# Designing a nanobody against a gamma carbonic anhydrase family protein

The target, a gamma carbonic anhydrase family protein from Chloroflexota: MPRIADSTLVSETAYVIGDVEIGENSSVWHGAVIRGDLGEGQIGAGMRIGSGTHIEDNAVVHSATAIGNNVVIGHGAVVEAFKVGDNVLIGNNATLMATSEVGNFCVVAAGAVVLPGMRIPDRSFVVGAPAQIKGEVSAEHIEHMRLTRSLMAALAEEYKKDRSPVQRPE

The starting nanobody, numbered sequentially like the target: QVQLQESGGGLVQPGGSLRLSCAASGSTFSTGPMGWYRQAPGKQRELVAAISSSGVTAYADSVKGRFTISRDNAKNTVYLQMNSLKPEDTAVYYCTALDEETVDSYWGQGTQVTVSS

All structures and binding effects here are computed rather than measured.

## Trial 1: A50V and I51L

In the nanobody's CDR2, A50 rests on the target's helical L147 and L151, while I51 grazes L151. Is predicted binding lost with A50V and I51L?

Yes, it declines sharply, and no reliable pose emerges. Position 50 may lack room for a branched side chain, though the two mutations cannot be separated here.

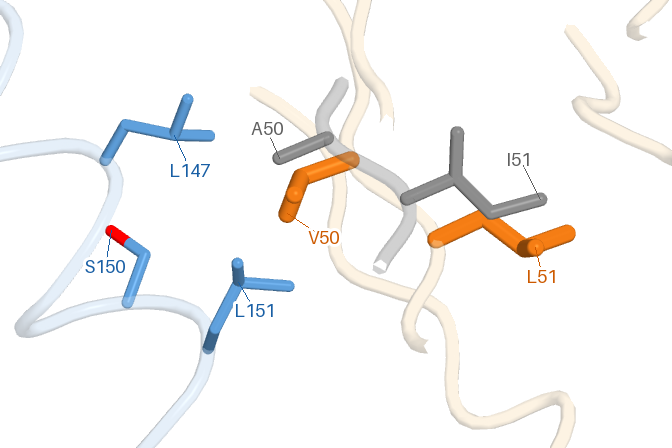
A50V and I51L near target L147, S150 and L151, with old side chains gray, new ones orange and target residues blue. In every panel, a dashed line is a polar contact in that particular model; some don't hold up in repeat predictions, and the text doesn't count them.

## Trial 2: V103G and S105P

In CDR3, V103 lies against the target's strand residues L89 and V107, and S105 brushes target E140 and H144. Is the V103G, S105P variant a predicted improvement over the running best?

No, it's on par and is not kept. Glycine only skims target H141, while proline settles against E140, H141 and H144, perhaps offsetting the lost strand contacts.

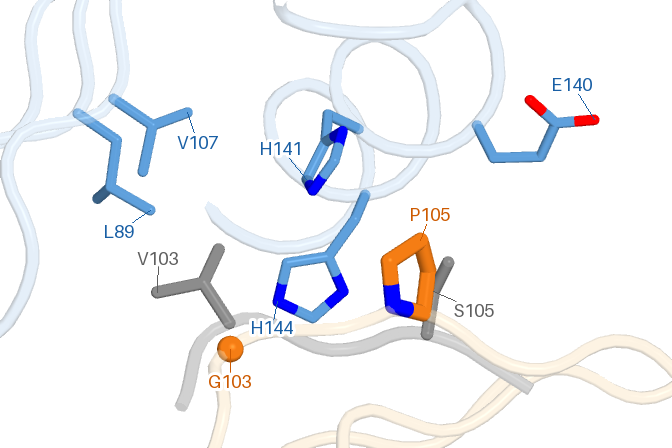
V103G and S105P with target L89, V107, E140, H141 and H144.

## Trial 3: T96V and A97G

CDR3's T96 grazes target L147, and A97 has no lasting contact. Is predicted binding preserved, improved or reduced following T96V and A97G?

Preserved, and the running best stays. Valine is as peripheral as threonine and glycine makes no steady contact, so the interface probably changes little.

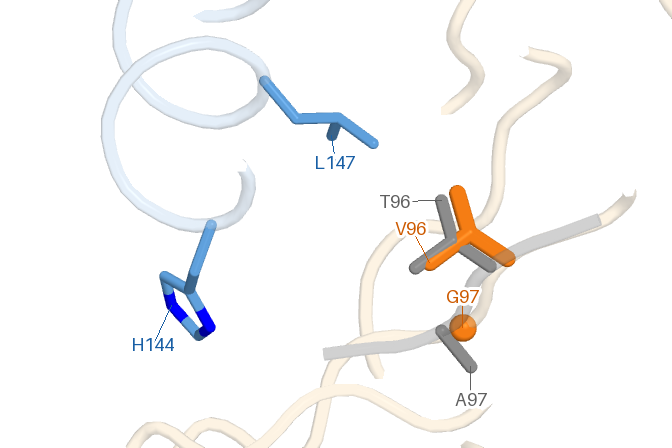
T96V and A97G with target H144 and L147.

## Trial 4: V56E

CDR2's V56 sits on the target's helical A154 and L155. Does V56E give the target a stronger predicted partner than the running best?

No, a much weaker one, without a dependable pose. A long, charged side chain probably suits this small nonpolar patch poorly, especially with target E158 nearby.

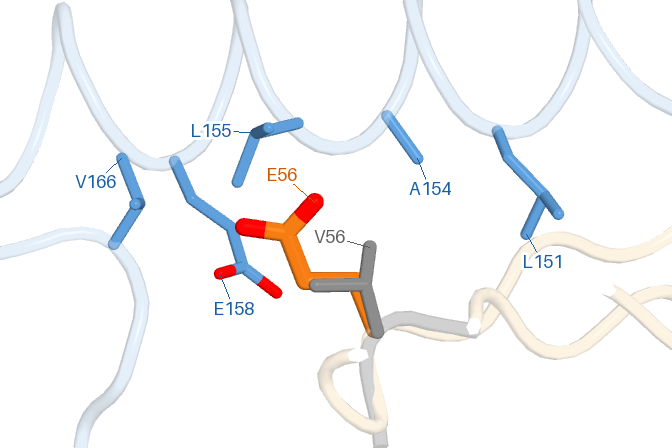
V56E laid onto the earlier design's pose, with target L151, A154, L155 and E158.

## Trial 5: V56T and L98F

Nanobody V56 covers target A154 and L155, and CDR3's L98 leans on target H144. Is predicted binding lost with V56T and L98F?

No, it's gained, and this becomes the running best. Threonine, shaped much like valine, keeps both contacts. Phenylalanine spans target H144 and L89, and nanobody V103 now meets target F125. The ring may help bridge helix and strand, though neither mutation is tested alone.

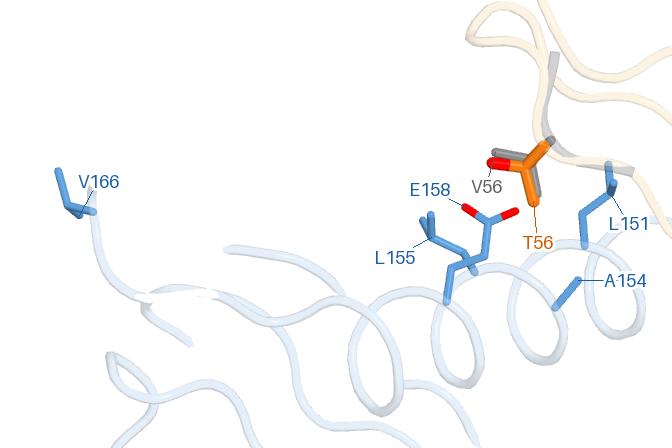
V56T with target L151, A154, L155 and E158.

## Trial 6: P33W and V103S

CDR1's P33 contacts target L147, and CDR3's V103 rests on target V107 and F125. Is the P33W, V103S variant a predicted improvement over the running best?

No, it's a large step backward, with no reliable pose. Tryptophan may crowd the helix, while serine puts a polar group against nonpolar strands. Either could contribute.

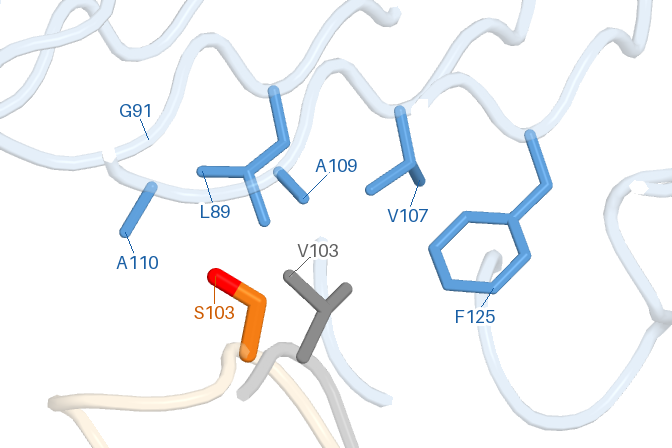
V103S laid onto the earlier design's pose, with target L89, V107 and F125.

## Trial 7: S105N and Y106S

In CDR3, S105 presses on target H144 and Y106 just reaches it. Is predicted binding preserved, improved or reduced following S105N and Y106S?

Greatly reduced, and the pose becomes uncertain. Asparagine may fit poorly beside the histidine, or losing tyrosine may unsettle the base of the loop.

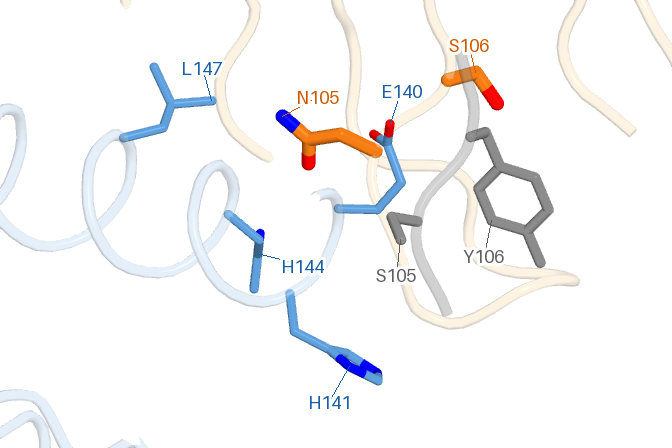
S105N and Y106S with target E140, H141, H144 and L147.

## Trial 8: I51L and F98W

Nanobody I51 brushes target L151, and F98 lies against target L89 and H144. Do I51L and F98W give the target a stronger predicted partner?

No, an equivalent one, so neither is kept. Leucine stays marginal, and tryptophan adds target H141 to the old contacts. Nanobody S52 also meets target L151, and S105 hydrogen-bonds to target H144, yet these additions bring no clear gain. Leucine's tolerance here suggests that A50V is the larger problem in trial 1.

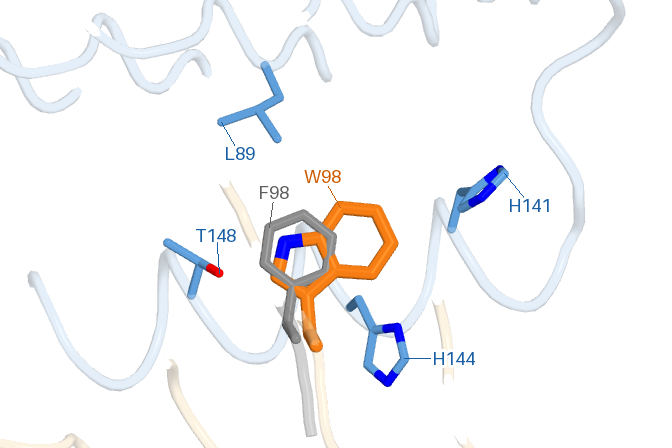
F98W with target L89, H141, H144 and T148.

## Trial 9: S105A

Nanobody S105 sits against target H144. Is predicted binding lost with S105A?

Yes, it declines. Alanine loses that contact and only grazes target E140. Nanobody F98 gains target L147, while V103 trades target F125 for L89. Losing the hold on H144 may let CDR3 shift into a poorer fit.

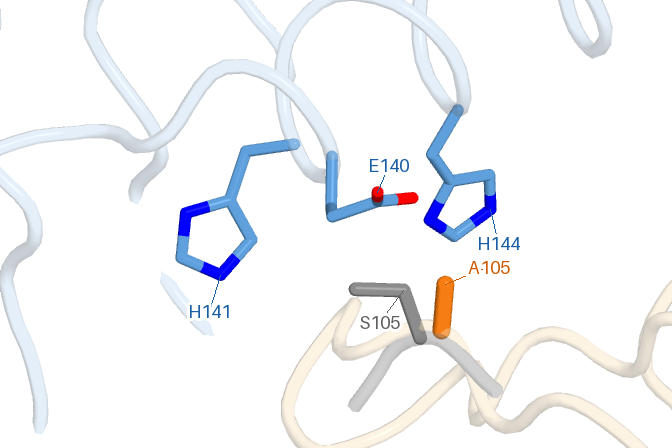
S105A with target E140, H141 and H144.

## Trial 10: T102N

CDR3's T102 makes only glancing contact with target F125. Is the T102N variant a predicted improvement over the running best?

No, it's a step backward. Asparagine has no steady target contact. So small a change hardly explains the decline, and threonine may instead help shape the loop.

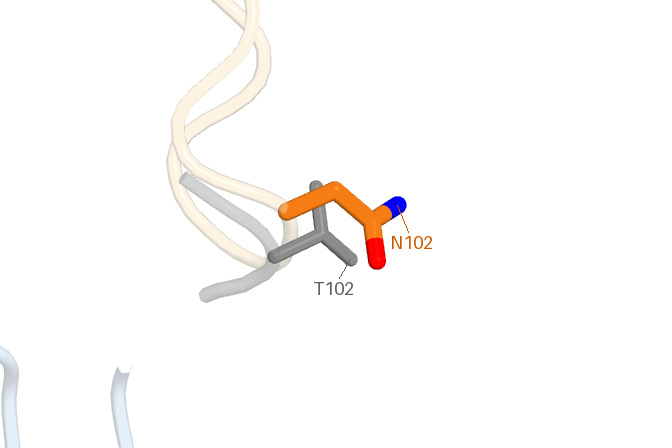
T102N, with no target residue close enough to be drawn.

## Trial 11: A58I and E100W

CDR2's A58 rests on target S150 and L151, while CDR3's E100 has no lasting contact. Is predicted binding preserved, improved or reduced following A58I and E100W?

Greatly improved, and both join the running best. Isoleucine keeps alanine's partners. Tryptophan nestles against target L89, V107, H144 and M145, and its backbone hydrogen-bonds to that of target A110. Nanobody F98 gains target H141, and framework W107 hydrogen-bonds to target E140, while framework Y37 loses its bond to the target's E143 backbone.

Burying a large ring between helix and strands is a plausible source of the gain, but isoleucine may share the credit.

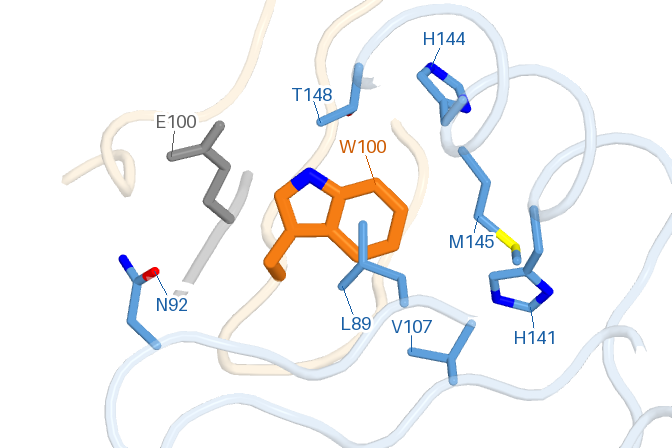
E100W with target L89, N92, V107, H141, H144 and M145.

## Trial 12: S52E

CDR2's S52 lies against target L151. Does S52E give the target a stronger predicted partner?

No, a weaker one. Glutamate still touches L151, so the contacts alone don't explain it, but a charge beside leucine may be costly to shield from water.

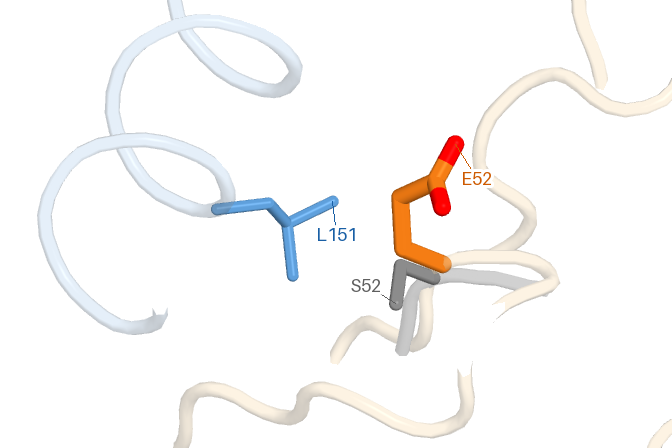
S52E with target L151.

## Trial 13: A50W and T57W

In CDR2, A50 sits on target L147 and L151, and T57 skims target L151 and A154. Is predicted binding lost with A50W and T57W?

Yes, it declines steeply. W50 reaches target H144 as well as both leucines, while W57 only brushes L151. Nanobody P33 loses target L151, T56 loses target A154, and framework R45 loses its salt bridge to target E140. The added bulk probably displaces neighbors from the helix, again hinting that position 50 should be small.

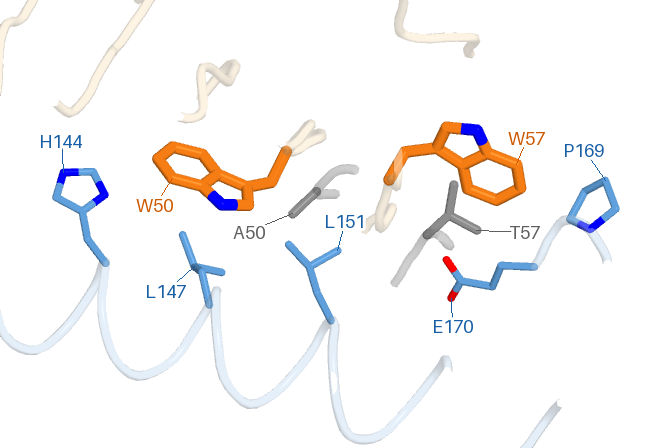
A50W and T57W with target H144, L147 and L151.

## Trial 14: V103G and S105N

Nanobody V103 contacts target V107, A109, F125 and H141, with a backbone hydrogen bond to H141. S105 grazes target E140 and H144. Is the V103G, S105N variant a predicted improvement?

No, it's a step backward. Glycine keeps only the backbone bond. Asparagine lies against target E140, H141 and H144 and hydrogen-bonds to H144, while nanobody T96 gains H144 and F98 loses H141. The new polar contact apparently does not make up for the lost packing.

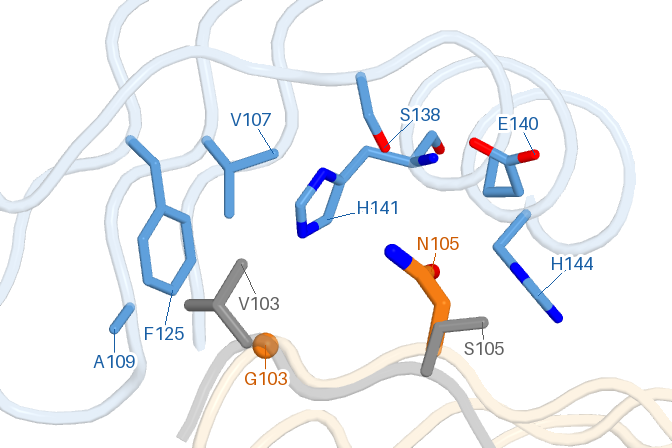
V103G and S105N with target V107, A109, F125, E140, H141 and H144.

## Trial 15: T56L and S105N

Nanobody T56 rests on target A154 and L155, and S105 brushes target E140 and H144. Is predicted binding preserved, improved or reduced following T56L and S105N?

Greatly reduced. Leucine keeps threonine's partners, asparagine touches target E140 and hydrogen-bonds to both H141 and H144, and nanobody T96 gains H144. However, nanobody F98 and V103 no longer pack against H141, and W100 loses its backbone bond to target A110. Asparagine may displace CDR3, and leucine may be too long for its site.

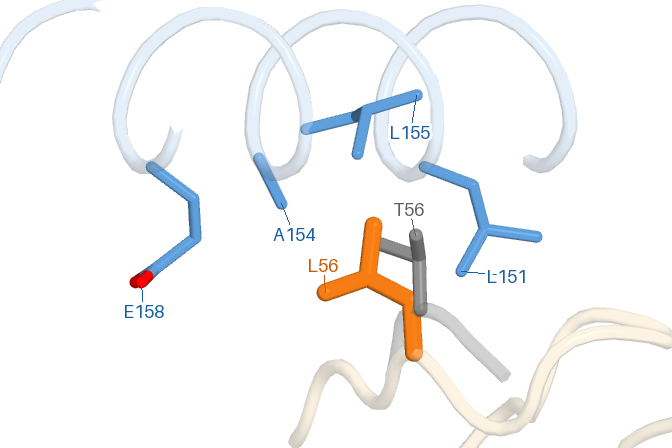
T56L with target L151, A154, L155 and E158.

## Trial 16: P33I

CDR1's P33 now lies against target L151. Does P33I give the target a stronger predicted partner?

Yes, a stronger one, which becomes the running best. Isoleucine covers both target L147 and L151, and nanobody S105 hydrogen-bonds to target H144. The nanobody gives up R45's salt bridge to target E140, F98's contact with H141 and W100's backbone bond to A110. Better nonpolar coverage of the leucines probably outweighs these losses.

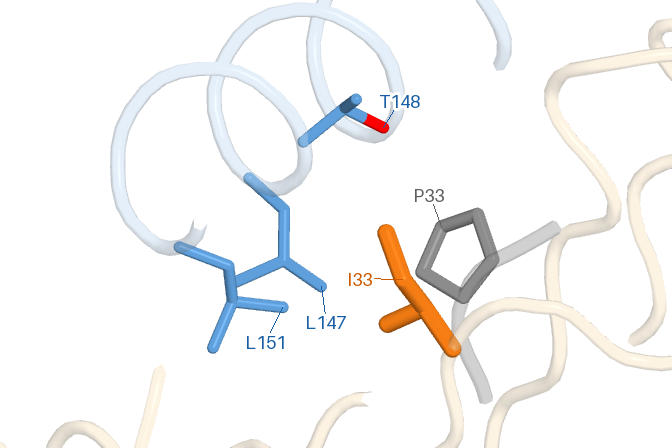
P33I with target L147, T148 and L151.

## Trial 17: S52N and E101N

CDR2's S52 just reaches target L151, and CDR3's E101 hydrogen-bonds to the target's loop residue N92. Is predicted binding lost with S52N and E101N?

Yes, it declines sharply. N52 still only grazes L151, while N101 hydrogen-bonds to N92, including its backbone, and rests against N92 and target A110. These richer contacts don't explain the drop. Glutamate's charge or serine's small size may matter.

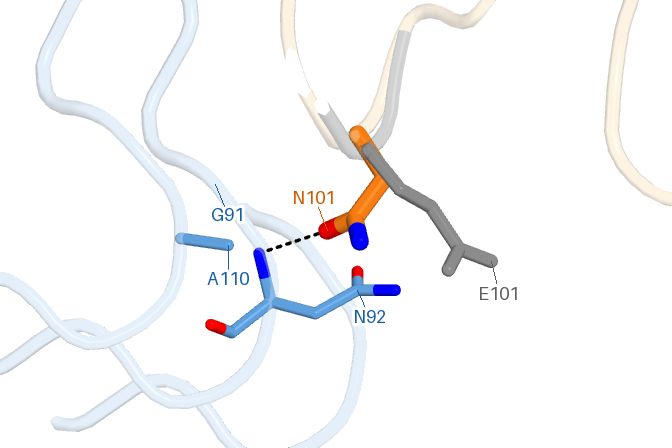
E101N with target G91, N92 and A110.

## Trial 18: I58F and S105F

Nanobody I58 sits on target S150 and L151, and S105 hydrogen-bonds to target H144. Is the I58F, S105F variant a predicted improvement over the running best?

No, it's a large step backward, with no dependable pose. Either ring could crowd the helix, and phenylalanine cannot form serine's hydrogen bond.

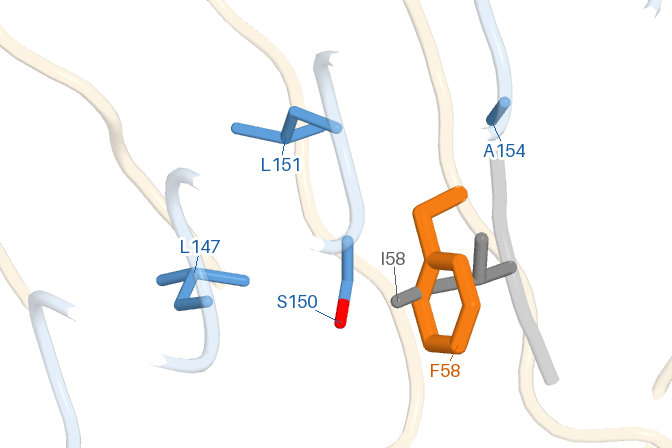
I58F with target L147, S150, L151 and A154.

## The overall best design

The best design comes from trial 16 and carries P33I, V56T, A58I, L98F and E100W. It is predicted to bind far better than the start, with a confidently modelled interface.

Its sequence: QVQLQESGGGLVQPGGSLRLSCAASGSTFSTGIMGWYRQAPGKQRELVAAISSSGTTIYADSVKGRFTISRDNAKNTVYLQMNSLKPEDTAVYYCTAFDWETVDSYWGQGTQVTVSS

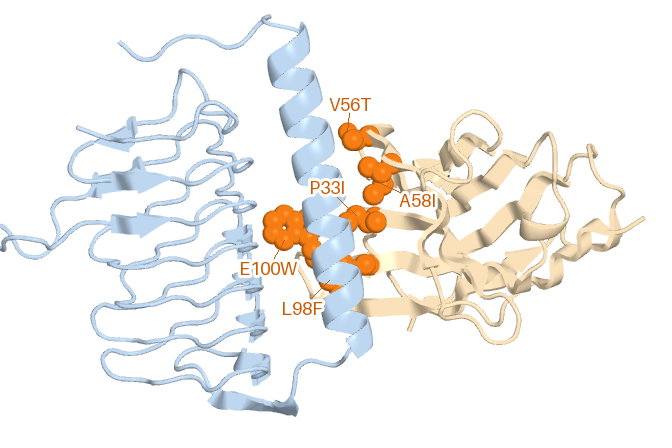
The whole final complex, with the target pale blue, the nanobody pale orange and side chains that differ from the start as orange spheres.

## What this target wants from a binder

The predictions favor compact, mostly nonpolar coverage of the target's helix. Nanobody I33, framework L47 and a small A50 cover target L147, with I33 also reaching L151. I58 meets target S150 and L151, and a short T56 covers target A154 and L155.

In CDR3, they favor aromatic residues at 98 and 100, though each arrives with another mutation. F98 rests on target H144, and W100 ends up among target G74, H75, L89, N92, T148 and M152. Valine at 103 suits target V107 and F125, while its backbone bonds to H141.

Polar contacts complete the modelled interface. Nanobody T96 and S105 hydrogen-bond to target H144, E101 to target N92, and framework Y37 to target E143. Framework W107 also leans on H144.

The predictions disfavor glutamate at nanobody positions 52 and 56, asparagine at 102 and alanine at 105. Evidence from paired mutations also argues against enlarging A50, and against aromatic rings at 33, 57, 58 or 105, leucine at 56 and asparagine at 52, 101 or 105. Extra hydrogen bonds alone do not ensure a better prediction, particularly when existing packing is lost.